# Mutating a minibinder against a Kyrpidia spormannii PIN domain protein

The surface covered by the binder was a patch of helices and loops on a PIN domain-containing protein from Kyrpidia spormannii, with hydrophobic side chains lying among charged ones and exposed backbone. All structures and binding effects described here were computed, and none has been checked by experiment.

Target sequence: MTRLWCLDTNVLVSGLVFQGPEQVLIRPLQHYREPILWFPTLESELQEVLARKFELTDVDWPSVFPRGTRMVVPEAPPDLIKQAIEDLRDPKDGPILAAARFYKADFLVTGDRDLLVLAPMEKTLRILTTKEVSCQNLGQDIACNHEIPPGPYNPSRRPADPQG

Starting 84-residue minibinder: MRRRPSRRTMRRLARRLLRRLGGPSSTVSRQLRRLRRPPPYPADPEDVRFAVEQVRAVLADPDASRSTIVFAMAGLLNRLDAMR

Co-folded model of the target and the binder:
């Protein structure tokens, strides 16, 4: 089964524009069409950052982020956003946490401590930093899984390239 | 084995993107300066291919916004710098 990814705004901006660990994560997802959860609050925050930091006001996401990479979904239900806010110190993270929970994402990749502190409490959602994804070889597993011709999904183990 | 796009190809694509923007301007220069960063490591051939594919998709879209063009150009130039 293809894994479902939720990436916060900073991870997306860094990985799409700059070279670095976020780009190493995002490149295989785009290439092998692993879905990245895409919802209104995420897109609004991304546009706000691009406008504020780079004076880019109207980026066309289908042109930048090919079809099959974005899983475009509605905002999570308001009641679930309210419930997510109750778990958080900062309510601004409510929509992303609620979306990750509601749509059953496998991973939420973030550097935000308010989200990371919840990782032990989540049963099925893995809340990780980009470094943790790299150290656990999750990005490399994605690449290895998608190098095989189409057919029944058959994940294979590959030697890890340790981060440290 | 897939071949990495050449530096000449990437420079040609960057010039085409600049032509779509109406040539050099102080606005485009400022936007690119904010989006350009020194590469932390040499270019991965797959990363270069992704940047080129993104740019070609943008060039094929006559309705691509100026912001989309600048964004794609910055990504291409960041990877071109890493090929040195």
């Amino acid at each position: 089964m293809t894994r479902l990814w939720c990436l916060d705004t900073n991870v997306l901006v860094s990985g799409l524009v700059f070279q670095g660990p976020e780009q190493v994560l995002i490149r295989p997802l785009q290439h092998y069409r692993e879905p990245i959860l895409w919802f209104p609050t995420l897109e609004s925050e991304l546009q706000e950052v691009l406008a504020r930091k780079f004076e880019l006001t109207d980026v066309d996401w289908p042109s930048v982020f090919p079809r099959g990479t974005r899983m475009v979904v509605p905002e999570a239900p308001p009641d679930l956003i309210k419930q997510a806010i109750e778990d958080l110190r900062d309510p601004k993270d409510g929509p992303i946490l609620a979306a990750a929970r509601f749509y059953k994402a496998d991973f939420l990749v973030t550097g935000d401590r308010d989200l990371l502190v919840l990782a032990p409490m989540e049963k099925t959602l893995r809340i990780l930093t980009t470094k943790e994804v790299s150290c656990q070889n999750l990005g490399q597993d994605i690449a290895c899984n998608h190098e095989i011709p189409p057919g029944p999904y058959n994940p294979s183990r590959r030697p890890a390239d340790p981060q440290g | 084995m897939r071949r990495r796009p050449s530096r000449r190809t990437m420079r040609r694509l960057a010039r085409r993107l600049l032509r779509r923007l109406g040539g050099p301007s102080s606005t485009v220069s400022r936007q690119l300066r904010r989006l350009r960063r020194p590469p932390p490591y040499p270019a991965d051939p797959e990363d270069v291919r992704f940047a080129v594919e993104q740019v070609r998709a943008v060039l094929a879209d006559p309705d691509a916004s100026r912001s989309t063009i600048v964004f794609a150009m910055a990504g291409l130039l960041n990877r071109l710098d890493a090929m040195r």

In the starting model, binder helix 2 lay against target Phe54, Glu55 and Leu56, and the following loop crossed target Phe18, Gln19 and Gly20. Helix 3 met target Gln23, Arg27, Gln30 and Val64, while helix 4 set Phe71 among target Leu16, Val17, Leu50, Leu56 and Val64. Each candidate was made from, and compared with, the best design so far, called the reference. All mutations were in the binder.

## R34V+Y41S

R34V+Y41S was predicted to be strongly deleterious, and the complex could not be modelled reliably. In the reference, Arg34 of helix 2 lay against target Phe54 and formed a salt bridge with Glu55. The loop residue Tyr41 touched target Gln19 and Gly20 and hydrogen-bonded to the Gly20 backbone. Valine lacks the charge and serine the ring, but their separate effects remained unknown.

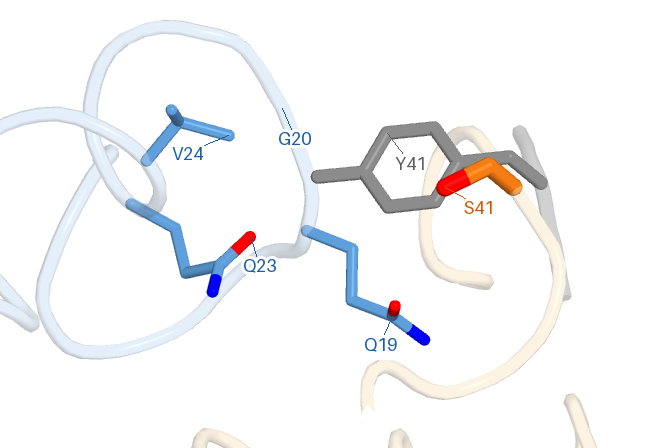
Y41S overlaid on the earlier pose near target Gln19, Gly20, Gln23 and Val24, with the old side chain gray, the new one orange and target residues blue. In every panel, a dashed line is a polar contact in that particular model; a bond that most other predictions lack is treated as absent in the text.

## A14I+Q54M

The prediction for A14I+Q54M was beneficial, and this candidate became the reference. Position 14, in helix 1, made no lasting target contact with either side chain. In helix 3, Met54 gave up the hydrogen bond from Gln54 to the target Val64 backbone but still rested on that valine. Binder Ser67 also lost contact with target Val59. Methionine may suit the hydrophobic surroundings better, although neither mutation was tested alone.

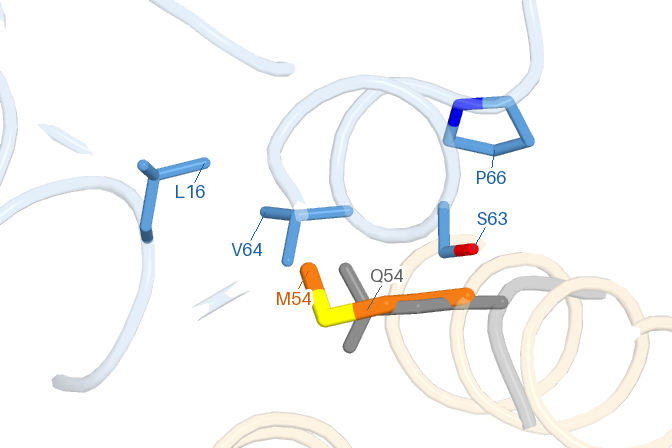
Q54M beside target Leu16, Ser63, Val64 and Pro66.

## S65H

S65H was predicted to be deleterious. Ser65, in the loop before helix 4, had hydrogen-bonded to the backbone of target Asp58. Histidine merely leaned on that residue, and binder Ser67 lost its own hydrogen bond to Asp58. A small hydroxyl probably fitted this close approach better than a ring.

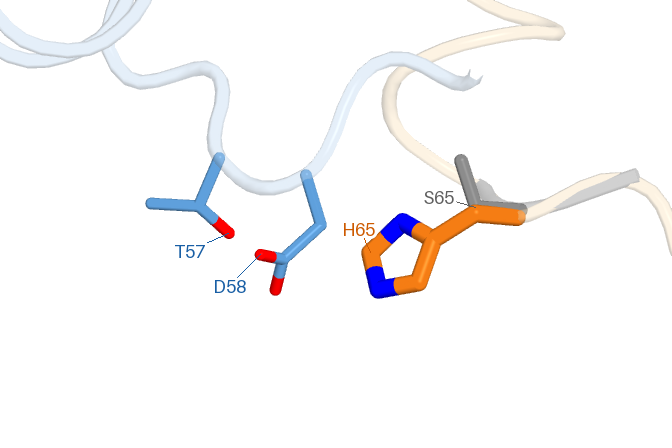
S65H near target Thr57 and Asp58, with the old binder overlaid on the new pose.

## S67Y

For S67Y, the predicted effect was strongly deleterious, with no dependable placement of the binder. Ser67 of helix 4 had nestled against target Leu56 and Asp58, hydrogen-bonding to Asp58 and the Thr57 backbone. Tyrosine also has a hydroxyl, but carries it on a ring that was probably too large for this space.

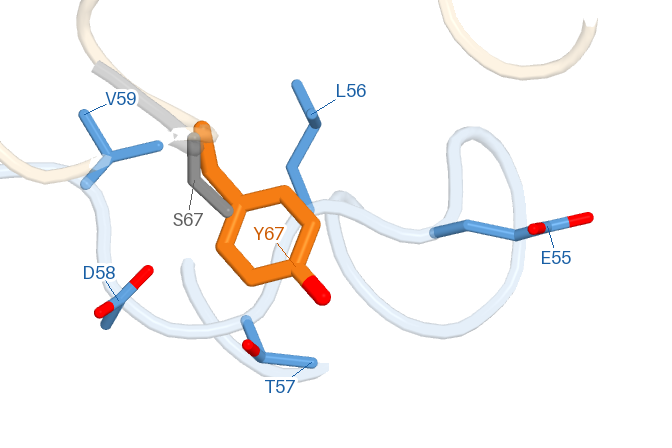
S67Y overlaid on the earlier pose, alongside target Glu55 through Val59.

## R79Y

R79Y came out as deleterious in the prediction. Arg79 of helix 4 had hydrogen-bonded to target Gln23 and the Val17 backbone. Tyrosine kept a bond to Gln23 and lay against it and Gln19, but lost the backbone bond. The added packing apparently did not replace arginine's ability to donate hydrogen bonds in several directions.

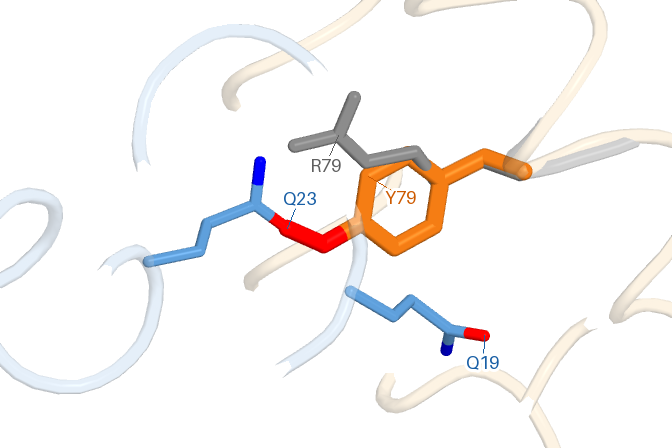
R79Y near target Gln19 and Gln23, with the old binder overlaid on the new pose.

## R30M

A deleterious effect was predicted for R30M. Arg30 of helix 2 had formed a salt bridge with target Glu55, whereas methionine found no consistent partner. Binder Tyr41 also lost its packing against target Gln19, and binder Ser67 its bond to target Asp58. Since methionine is also long and flexible, the missing charge was the likely cause.

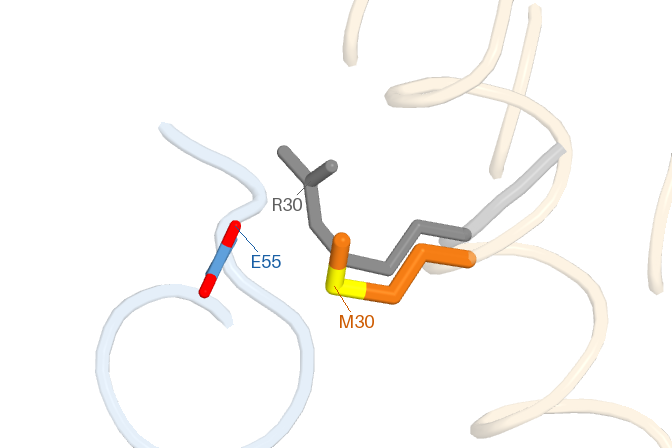
R30M opposite target Glu55.

## Y41F

Y41F was predicted to be beneficial and was carried forward. Tyr41 had touched target Gln19 and hydrogen-bonded to it and the Gly20 backbone. Phenylalanine instead settled against target Gly20, Pro21 and Val24. Binder Pro39 and Asp47 gained contact with target Gln19, and binder Arg79 bonded to the target Gly15 backbone, although the bond from binder Ser67 to target Asp58 disappeared. Removing the hydroxyl may have freed the ring to occupy a nonpolar patch.

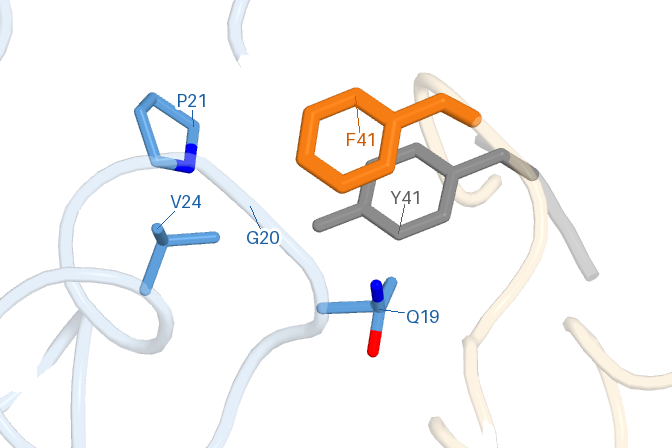
Y41F beside target Gln19, Gly20, Pro21 and Val24.

## F41R

F41R, at the same position, was predicted to be deleterious. Arginine left the target patch of Gly20, Pro21 and Val24 and only grazed Gln19. Binder Pro39 and Asp47 lost their contacts with that glutamine too, supporting the inference that a nonpolar ring helped seat the whole loop.

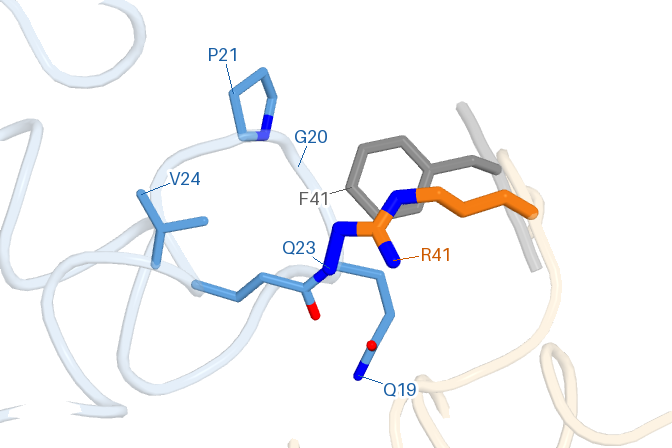
F41R near target Gln19, Gly20, Pro21, Gln23 and Val24.

## A43N

The modelled effect of A43N was strongly deleterious. Ala43, in the same loop, had only brushed target Gln19, and asparagine made no persistent contact. The binder shifted, separating its Leu35, Pro39 and Phe41 from target Val17, Gln19 and Gly20, respectively. Binder Ser67 and Arg79 gained hydrogen bonds to target Asp58 and Gln19. Position 43 may have influenced the loop's shape, since its own contacts explained little.

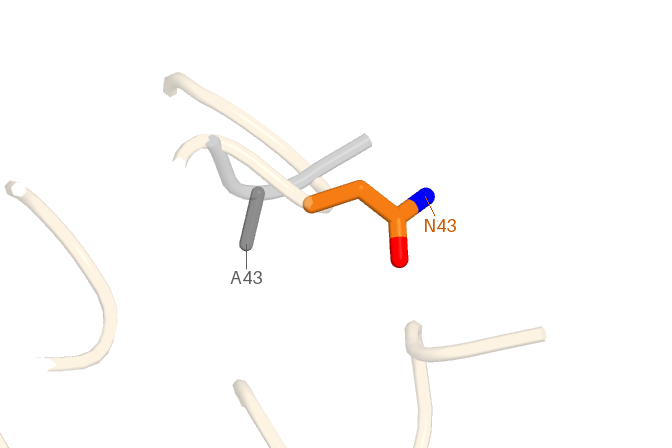
A43N with the old binder overlaid on the new pose and no target residue close enough to be drawn.

## Q31W

Q31W was predicted to be strongly deleterious. Like the glutamine it replaced in helix 2, tryptophan hydrogen-bonded to the target Glu55 backbone and touched Leu56, so the local contacts offered no explanation. Further away, binder Phe71 gained contact with target Trp61, but binder Phe41 left target Pro21 and Val24, and binder Asp47 stopped packing against target Gln19. The larger side chain may have disturbed the fit indirectly.

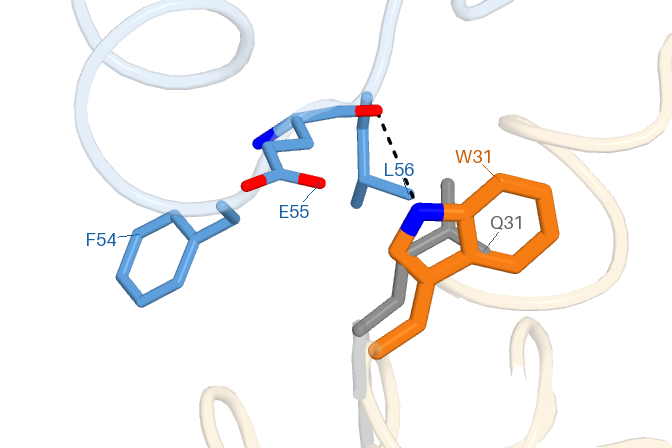
Q31W beside target Phe54, Glu55 and Leu56.

## T68R

With T68R, the prediction was strongly deleterious and yielded no trustworthy binding arrangement. Thr68 of helix 4 had sat against target Asp60 and hydrogen-bonded to its backbone. Although arginine complements an aspartate in charge, it was probably too long for a site so near the target's main chain.

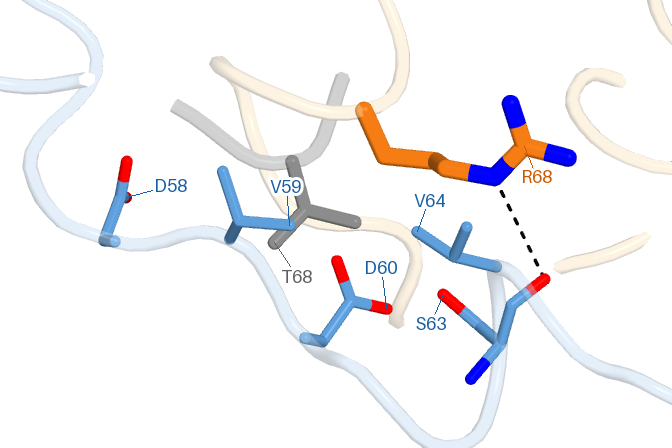
T68R near target Asp58, Val59, Asp60, Ser63 and Val64.

## R30P+S67L

R30P+S67L was predicted to be strongly deleterious, leaving the binder's position uncertain. Proline removed the charge that paired with target Glu55 and could have distorted helix 2. Leucine added bulk beside target Leu56 and removed the hydroxyl near the Thr57 backbone. Both positions had fared poorly when mutated singly, so either change could have been responsible.

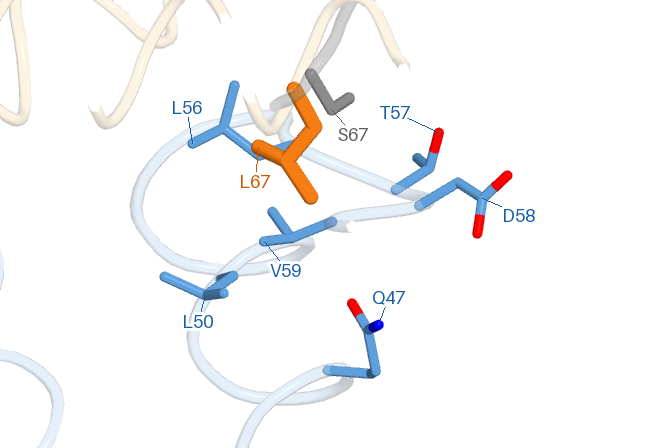
S67L overlaid on the earlier pose near target Leu50, Leu56, Thr57, Asp58 and Val59.

## R37M

The calculation for R37M indicated a strongly deleterious effect. The loop residue Arg37 had rested on target Phe18. Methionine kept that contact and added target Tyr153, while binder Arg79 gained contact with target Gln19. However, binder Phe41 came away from target Gly20, Pro21 and Val24, a loss that plausibly outweighed the gains.

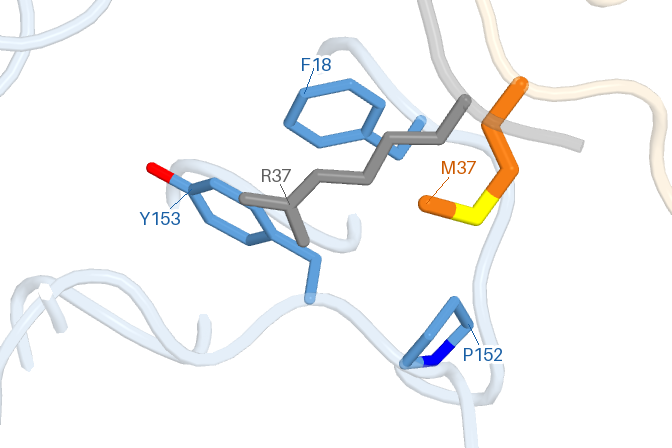
R37M near target Phe18, Pro152 and Tyr153.

## P40E

P40E was predicted to be beneficial, making it the new reference. Pro40 had lain against target Gln19 and Gly20. Glutamate kept the Gly20 contact and formed a main-chain hydrogen bond with the Gln19 backbone. The backbone of binder Pro42 also bonded to target Gln19, and binder Arg79 to the target Phe18 backbone. No salt bridge appeared, so the gain may have come from releasing proline's constraint and supplying a backbone NH.

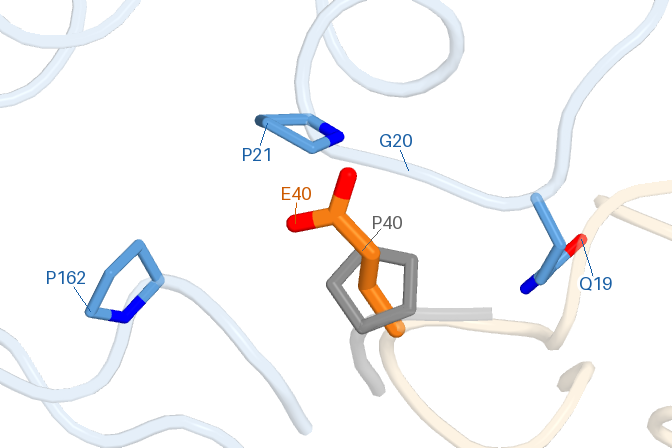
P40E near target Gln19, Gly20, Pro21 and Pro162.

## A43E+V58A

Together, A43E+V58A were predicted to be strongly deleterious. Glu43, like alanine, scarcely reached target Gln19, while shortening Val58 in helix 3 left only a faint contact with target Ser63. Binder Glu40 and Phe41 gained backbone hydrogen bonds to target Gln19, but binder Asp47 lost both that partner and its salt bridge with target Arg27. Glu43 might have repelled nearby Asp47, though the two mutations were not separated.

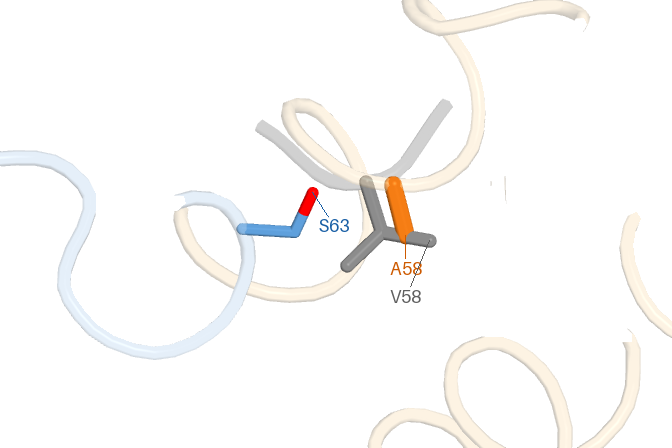
V58A beside target Ser63.

## The resulting design and the target's preferences

The best design carried A14I+P40E+Y41F+Q54M. It was predicted to be far better than the starting binder, with a confidently modelled interface.

Final sequence: MRRRPSRRTMRRLIRRLLRRLGGPSSTVSRQLRRLRRPPEFPADPEDVRFAVEMVRAVLADPDASRSTIVFAMAGLLNRLDAMR

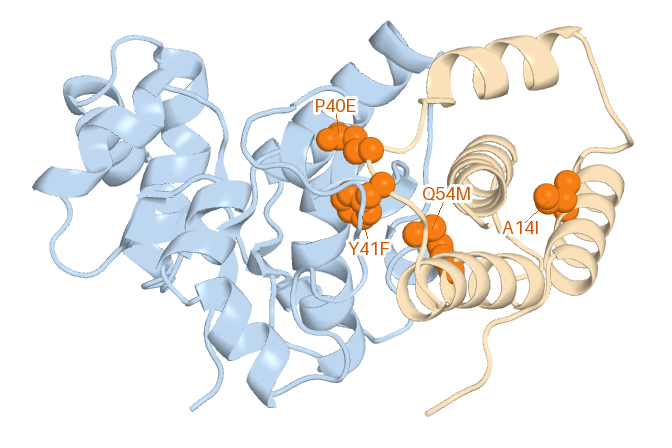
The final complex, with the target pale blue, the binder pale orange and side chains that differ from the start shown as orange spheres.

The predictions favored a nonpolar ring at binder position 41, over target Gly20, Pro21 and Val24, and a backbone at position 40 able to bond with target Gln19. Binder Phe71, Phe50 and Met54 supplied further hydrophobic contact around target Leu16, although Phe71 and Phe50 were never varied and Met54 arrived together with Ile14.

Among polar positions, the models favored binder Arg30 opposite target Glu55 and binder Arg79 against the backbone from target Gly15 to Phe18, with binder Asp47 paired to target Gln19, Gln23 and Arg27. They preferred small hydroxyl side chains at binder positions 65, 67 and 68, along the backbone from target Thr57 to Asp60. The changes they disfavored were added bulk at those positions, loss of charge at 30 or 79, arginine at 41, and mutations such as Q31W, R37M and A43N that loosened the loop's fit around Phe41.